Designing a nanobody against a Roseivirga echinicomitans carrier domain-containing protein

How does a binder cover a nonpolar patch while accommodating the charged and polar groups around it? That is the problem posed by this site on the carrier domain-containing protein of Roseivirga echinicomitans, where isoleucine and leucine lie among glutamate, lysine and exposed loop backbone. Every structure here, and every gain, loss or lack of change in binding, is computed rather than measured.

Target sequence: MSKKLKHPKEIVATALNISIDQLNEDSAYGKTPNWDSLNHVAIINDLETNFEIQIPDSEIENYLTMRAIIELYEKINKHSTGYNKE

Starting nanobody: QVQLVESGGGSVQAGGSLRLSCAASGSTSILRTMGWFRQAPGKEREGVAALYTDGSRTYYANSVKGRFTVSLDNAKNTVYLQMNSLKPEDTALYYCAASEYFPKGLGKQQLFGYWGQGTQVTVSA

Structure prediction before any mutation:
Amino acid sequence: MSKKLKHPKEIVATALNISIDQLNEDSAYGKTPNWDSLNHVAIINDLETNFEIQIPDSEIENYLTMRAIIELYEKINKHSTGYNKE
Amino acid sequence: QVQLVESGGGSVQAGGSLRLSCAASGSTSILRTMGWFRQAPGKEREGVAALYTDGSRTYYANSVKGRFTVSLDNAKNTVYLQMNSLKPEDTALYYCAASEYFPKGLGKQQLFGYWGQGTQVTVSA
């Protein structure tokens, strides 16, 4: 199902079952309500589905902050609107 | 920044073989997937074959399975495409492509952020 990528705030808010308005770039595992290890796995699964990539277990710790997830979104979204960001 | 340079294209009669090479240089340690796409005249670019650089997974388009083999020499940062039993339908501009990610297949080319200039493969009947 090829469609526009969901924004990171939408992905994380859904996985944590909280309002999008409760999230900002500083939101993070262990700081943001409901962002614990179980729900982090849910976030990772939703990222894999949204971006159609595999995230190996050794890399799940790369996405412990909203800022890191937004960075992933921006890199992939730039590729879809322009073929090479350079 | 990563540069990809293809070589090995050319003309061959149907039933023949060619081997494409793609050398990656620059910040190659960030690459997780390398592979090949192709574009025939008047058609959209399509994935041909790709592999994860950790060796865990390889993808092929259905149209090339059993005839093409993708492989990687990590020491040389070079990906190869061995093309056997070539058909006129394989005629296309072949691009080397690389990704910082582990795409779930060949269908989402926007996940490949680095591209070579392309090398022409022409297969005559």

Numbering runs sequentially along each chain, without an antibody scheme, and all mutations are in the binder. Initially, its CDR3 loop sets Tyr101 against target Leu72 and Ile76, and Leu111 against target Ile53 and Ile76. Binder Arg32, Glu100 and Lys108 form salt bridges with target Glu59, Lys75 and Glu52, respectively. Each variant is made from and compared with the baseline, the best design so far.

Hypothetically, would Tyr101Leu/Pro103Leu/Leu111Val/Gly113Asn leave this nanobody worse at binding the target, or better?

Prediction: Worse. The variant has no reliable modelled pose. Shrinking CDR3 residues 101 and 111 may leave target Ile53, Leu72 and Ile76 less well covered, though no single mutation can be blamed.

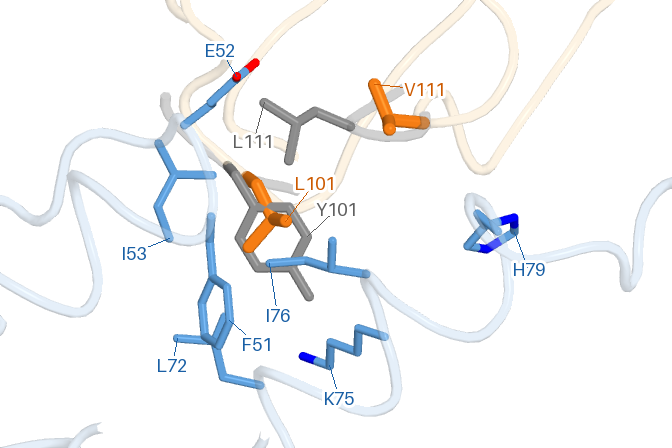
Tyr101Leu/Leu111Val near target Ile53, Leu72 and Ile76, with old side chains gray, new ones orange and target residues blue. Dashes in these pictures mark polar contacts in a single prediction; the discussion ignores those that don't recur across predictions.

With Ser29Phe/Tyr52Trp/Tyr101Phe/Phe102Pro, would binding remain the same?

Prediction: No, it would fall sharply. Binder Phe102 normally rests on target Pro56 and shares a backbone hydrogen bond with target Gln54. Proline lacks an amide hydrogen and could disrupt that pairing, but the variant's contacts are uncertain.

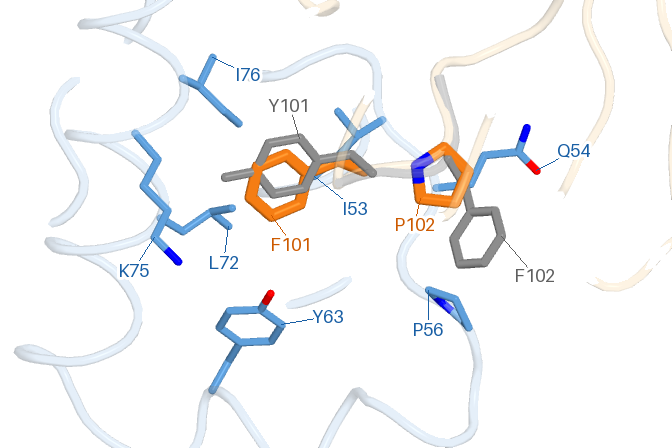
Tyr101Phe/Phe102Pro with target Gln54, Pro56, Leu72 and Ile76.

Is Tyr52Trp alone a good or bad idea for binding?

Prediction: Neither, as binding holds about steady. This CDR2 residue trades a hydrogen bond to target Gln54 for packing against it, suggesting that the bond is replaceable.

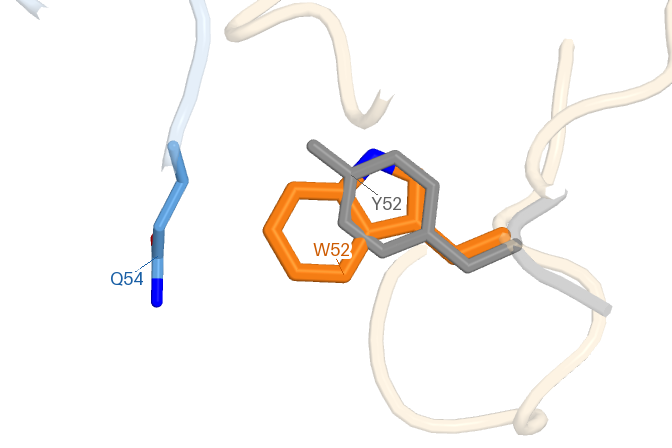
Tyr52Trp beside target Gln54.

In which direction does Arg32Ala/Pro103Gln/Lys108Tyr/Leu111Trp push binding?

Prediction: Steeply downward. The binder gives up the CDR1 and CDR3 charges that pair with target Glu59 and Glu52, while tryptophan may crowd target Ile53 and Ile76. No dependable pose emerges to distinguish these explanations.

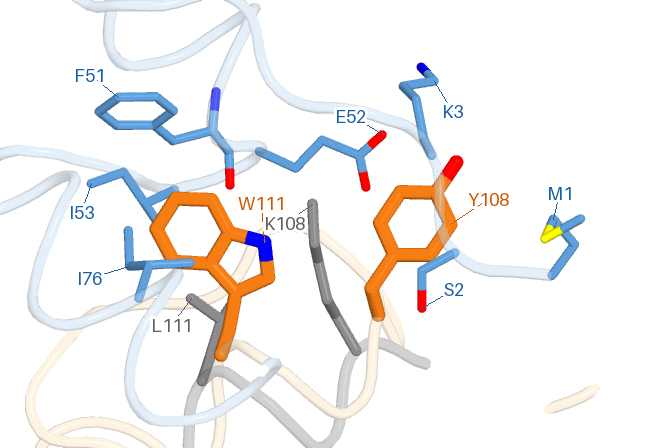
Lys108Tyr/Leu111Trp with target Lys3, Glu52, Ile53 and Ile76.

Could Leu111Ile boost affinity?

Prediction: No, it likely stays level. Isoleucine keeps the packing against target Ile53 but loses that against Ile76, while binder Tyr101 gains contact with target Ile53. A nonpolar side chain of equal size appears acceptable here.

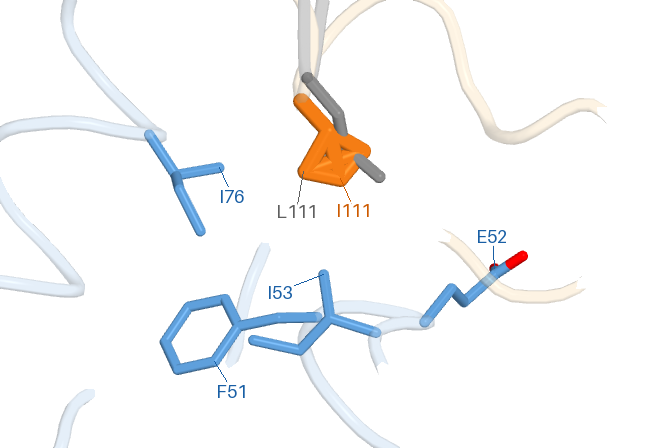
Leu111Ile beside target Ile53 and Ile76.

Would the nanobody hold its target less tightly or more tightly with Arg32Thr/Tyr101Lys/Phe102Val/Leu111Phe?

Prediction: Much less tightly. The variant cannot be placed with confidence. Plausible costs include losing the salt bridge to target Glu59 and bringing a charged lysine to nonpolar target Leu72 and Ile76.

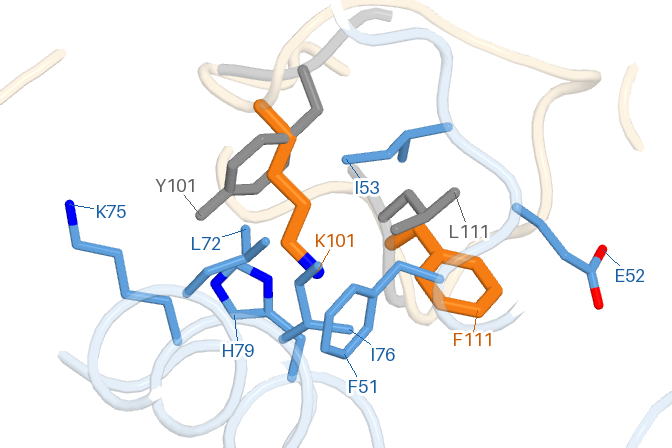
Tyr101Lys/Leu111Phe laid onto the earlier design's pose, with target Ile53, Leu72 and Ile76.

If Leu111Ser were the only difference from the baseline, would binding remain the same?

Prediction: No, it would decrease greatly. Small, polar serine is probably a poor substitute for leucine against target Ile53 and Ile76, and no convincing pose remains. Since isoleucine is tolerated, a nonpolar side chain of about leucine's size seems to be what matters.

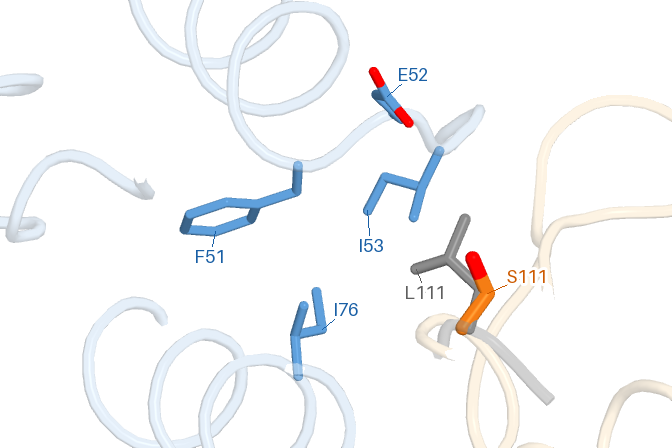
Leu111Ser with target Phe51, Ile53 and Ile76.

Is Tyr52Gln a good or bad idea for binding?

Prediction: Neither, really. Glutamine only grazes target Gln54, and binder Lys104 also stops packing on that residue. Again, the tyrosine's hydrogen bond looks dispensable.

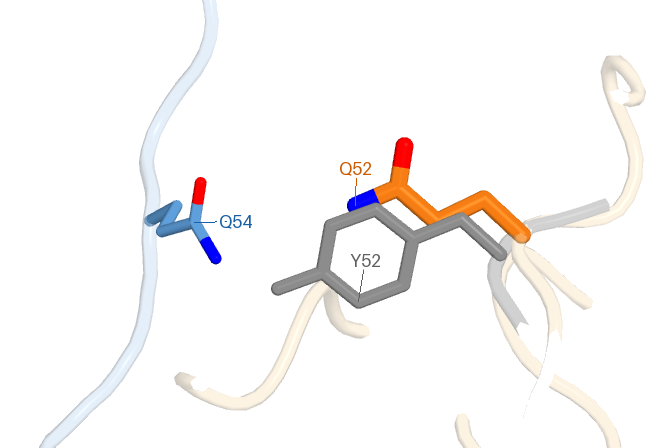
Tyr52Gln beside target Gln54.

Which way does Tyr52Gln/Pro103Val/Lys104Glu/Gln110Ala move binding?

Prediction: Downward. Binder Lys104 lies along target Glu52, Ile53 and Gln54, where a glutamate could meet charge repulsion. Shortening binder Gln110 may also sacrifice packing on target His79 and Ser80. Both are inferences, as the new arrangement is unresolved.

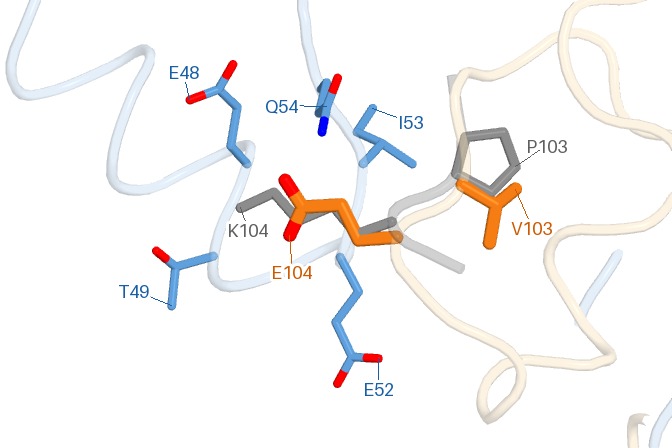
Pro103Val/Lys104Glu with target Glu48, Glu52, Ile53 and Gln54.

Could Pro103Leu strengthen binding?

Prediction: No, it likely changes little. Both side chains merely brush target Glu52 and Ile53, although binder Tyr101 picks up packing on target Ile53. This CDR3 position apparently does not require proline's rigidity.

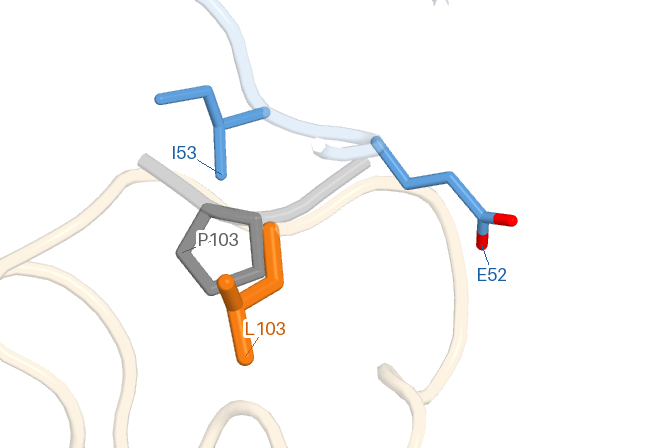
Pro103Leu beside target Glu52 and Ile53.

Would Arg57Ile/Lys108Gly/Gly113Asn/Tyr114His improve or weaken binding?

Prediction: It would weaken it. Of these binder residues, only Lys108 has substantial contact, packing and pairing charges with target Glu52. Glycine removes that side chain and may loosen CDR3, but without a trustworthy pose the cause stays open.

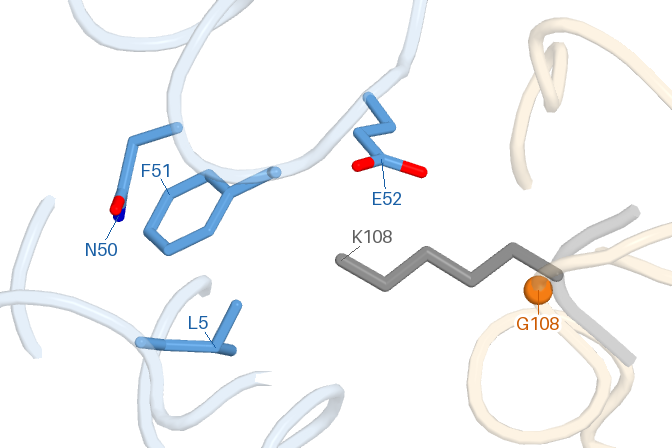
Lys108Gly with target Leu5, Phe51 and Glu52.

If Phe102Ala were the only change, would binding hold?

Prediction: No, it would drop heavily. Alanine could in principle keep the backbone hydrogen bond to target Gln54, yet the binder has no clear placement. The ring probably matters, by covering target Pro56 or by supporting the loop's shape.

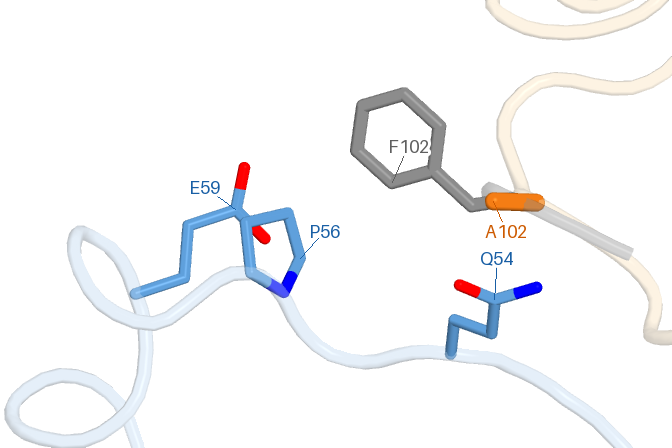
Phe102Ala with target Gln54, Pro56 and Glu59.

Is Arg57Lys/Phe102Ile/Leu111Trp/Gly113His a good or bad idea for binding?

Prediction: A bad one, with a large loss. It removes the ring over target Pro56 and enlarges the side chain facing target Ile53 and Ile76. Either could spoil the fit, though the resulting geometry is unclear.

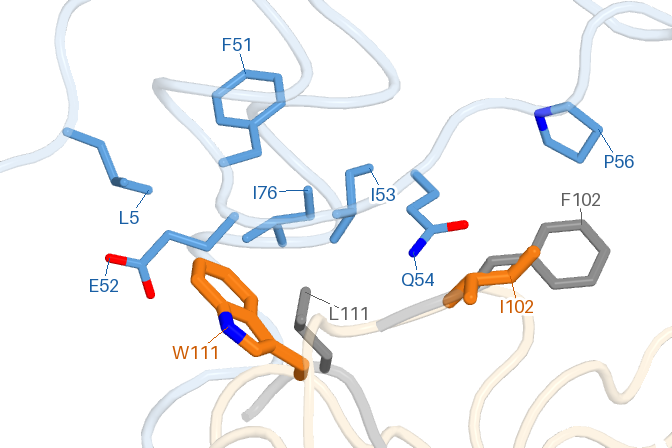
Phe102Ile/Leu111Trp with target Ile53, Pro56 and Ile76.

In which direction does Tyr59His push binding?

Prediction: Upward. This CDR2 tyrosine scarcely reaches target Gln54, and histidine makes no consistent target contact, so the contacts do not explain the gain. Tyr59His is carried forward into the baseline.

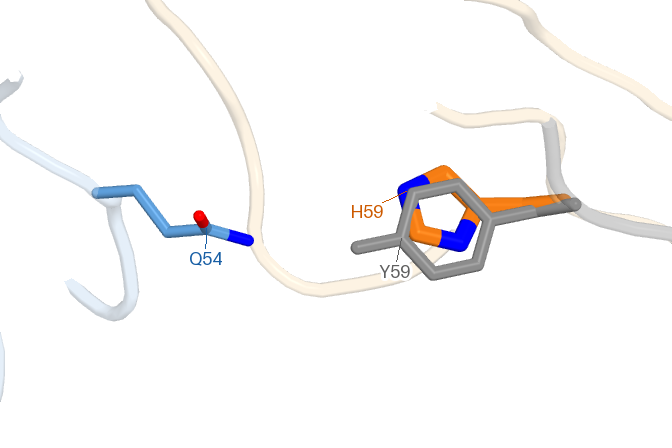
Tyr59His with target Gln54.

Could Tyr52His/Arg57Tyr/Leu111Tyr/Gly113Asn boost affinity?

Prediction: No, it likely reduces it severely. Tyrosine brings a bulky ring and a hydroxyl to leucine's place against target Ile53 and Ile76. That is a reasonable suspect, but the accompanying mutations and an uncertain pose prevent a firm assignment.

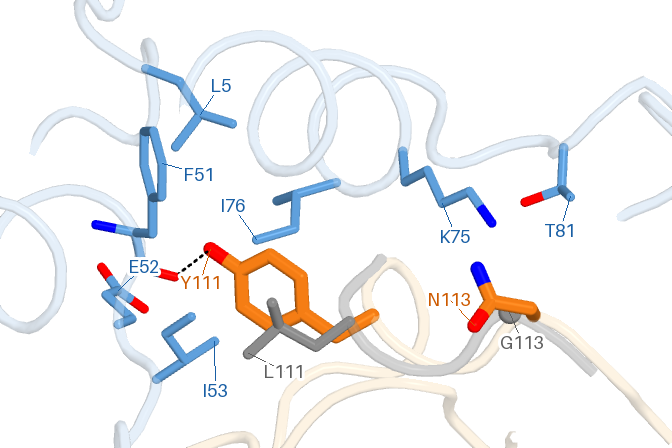
Leu111Tyr/Gly113Asn with target Ile53, Lys75 and Ile76.

Would Phe102Tyr/Leu111Lys/Phe112Trp/Gly113Ser give a weaker binder or a stronger one?

Prediction: A far weaker one. Burying lysine against target Ile53 and Ile76 should be costly, and altering the binder's rings at 102 and 112 may disturb CDR3. The modelled complex is too doubtful to confirm either effect.

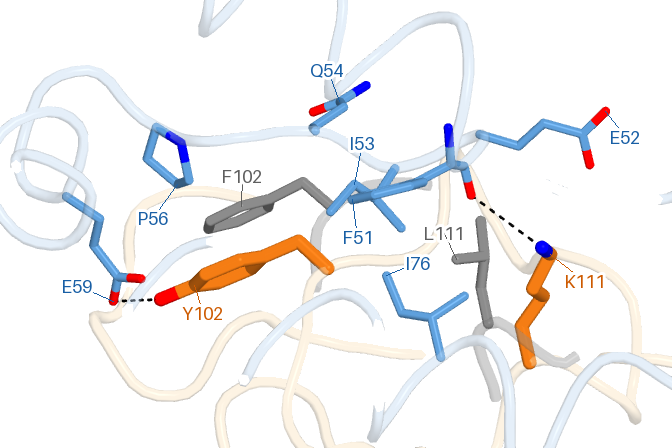
Phe102Tyr/Leu111Lys with target Ile53, Gln54, Pro56 and Ile76.

With Tyr101Phe/Pro103Val/Lys104Arg/Lys108Ile, would binding remain the same?

Prediction: No, it would increase. Binder Phe101 keeps target Leu72 and Ile76 and adds packing on Ile53 and Lys75, perhaps settling more easily without the hydroxyl. Binder Arg104 stops packing on target Gln54 but retains the backbone bond to Glu52, adding a salt bridge to Glu48 and a hydrogen bond to the Ile53 backbone. Arginine's broad guanidinium group is well suited to serving several acceptors at once.

Binder Ile108 packs on target Lys3 as well as Glu52, binder Gln109 now reaches target Met1, and binder Val103 stays peripheral. All four mutations join the baseline, and none can be credited alone.

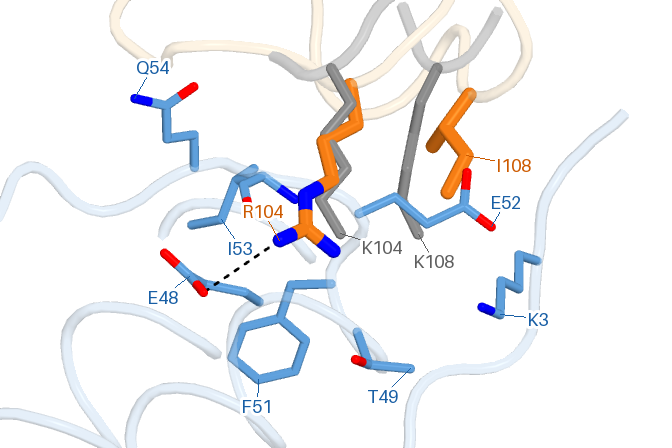
Lys104Arg/Lys108Ile with target Lys3, Glu48, Glu52 and Ile53.

Is Phe112Leu a good or bad idea for binding?

Prediction: A bad one, as binding drops steeply. Phenylalanine only skims target His79, leucine has no stable target contact, and binder Gln109 loses its packing on target Met1. Such modest changes hardly explain the loss, so the ring may support CDR3 from within.

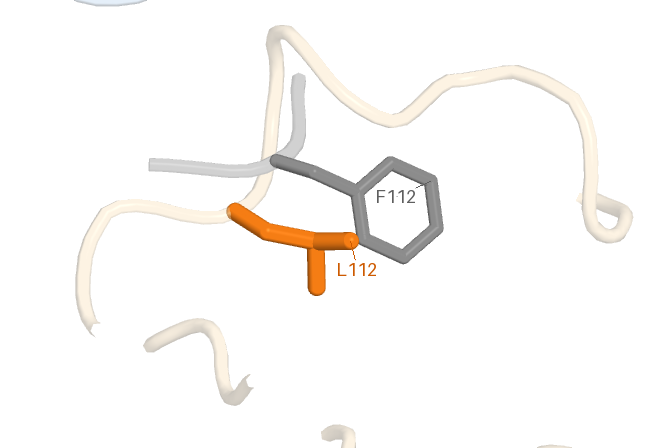
Phe112Leu, with no target residue close enough to be drawn.

Which way does Tyr52Ile/Arg57Lys/Arg104Ile/Gly107Leu push binding?

Prediction: Far downward. Binder Ile104 keeps the backbone bond to target Glu52 and some packing, but loses the salt bridge to target Glu48 and the hydrogen bond to target Ile53. Binder residues 52 and 57 lose their faint contact with target Gln54, and binder Gln109 leaves target Met1. New packing of binder Leu107 on target Glu52 evidently cannot compensate. Losing Arg104 is the likeliest cause, though it is not tested alone.

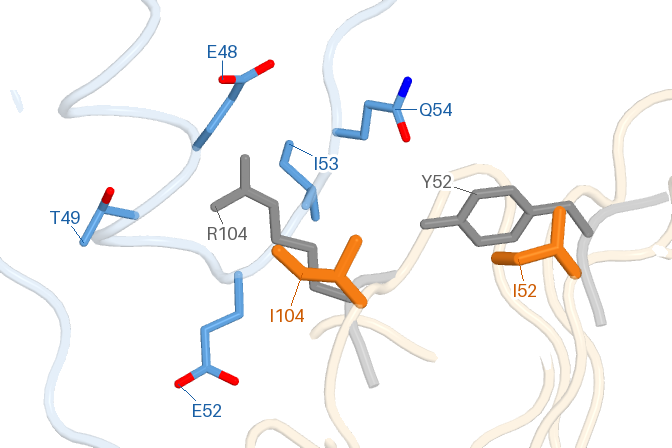
Tyr52Ile/Arg104Ile with target Glu48, Glu52, Ile53 and Gln54.

The best design overall carries Tyr59His/Tyr101Phe/Pro103Val/Lys104Arg/Lys108Ile. It is predicted to bind far better than the starting nanobody, with moderate confidence in its modelled interface.

Final sequence: QVQLVESGGGSVQAGGSLRLSCAASGSTSILRTMGWFRQAPGKEREGVAALYTDGSRTHYANSVKGRFTVSLDNAKNTVYLQMNSLKPEDTALYYCAASEFFVRGLGIQQLFGYWGQGTQVTVSA

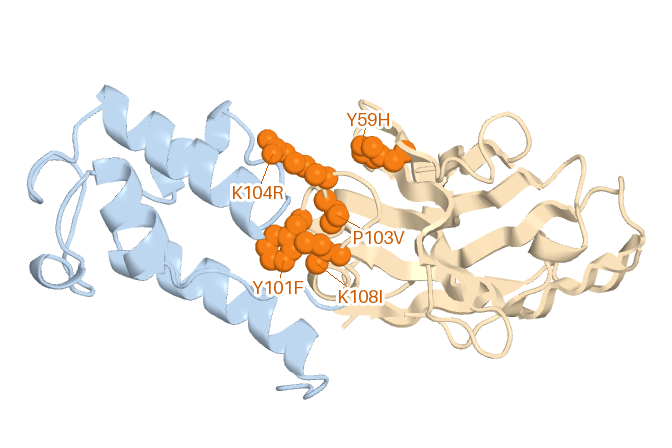
The final complex, with the target pale blue, the binder pale orange and side chains that differ from the start as orange spheres.

The predictions favor a binder whose CDR3 covers the target's nonpolar patch with closely fitting side chains: phenylalanine at 101 against target Ile53, Leu72 and Ile76, leucine or isoleucine at 111, and phenylalanine at 102 over target Pro56. Around these, they favor backbone pairing from binder 102 and 104 to target Gln54 and Glu52, and complementary charges, with binder Arg32, Glu100 and Arg104 meeting target Glu59, Lys75 and Glu48. Support for Phe101, Arg104 and the neighboring Ile108 comes from their joint predicted gain.

Binder positions 52 and 103 appear tolerant, while His59 and Phe112 are favored despite little or no direct contact. In the predictions, the clearest things to avoid are a small polar residue at 111 and removal of the ring at 102 or 112. Combined variants also argue, less directly, against aromatic bulk at 111, charge at 101 or 111, and loss of the positive charge at 104.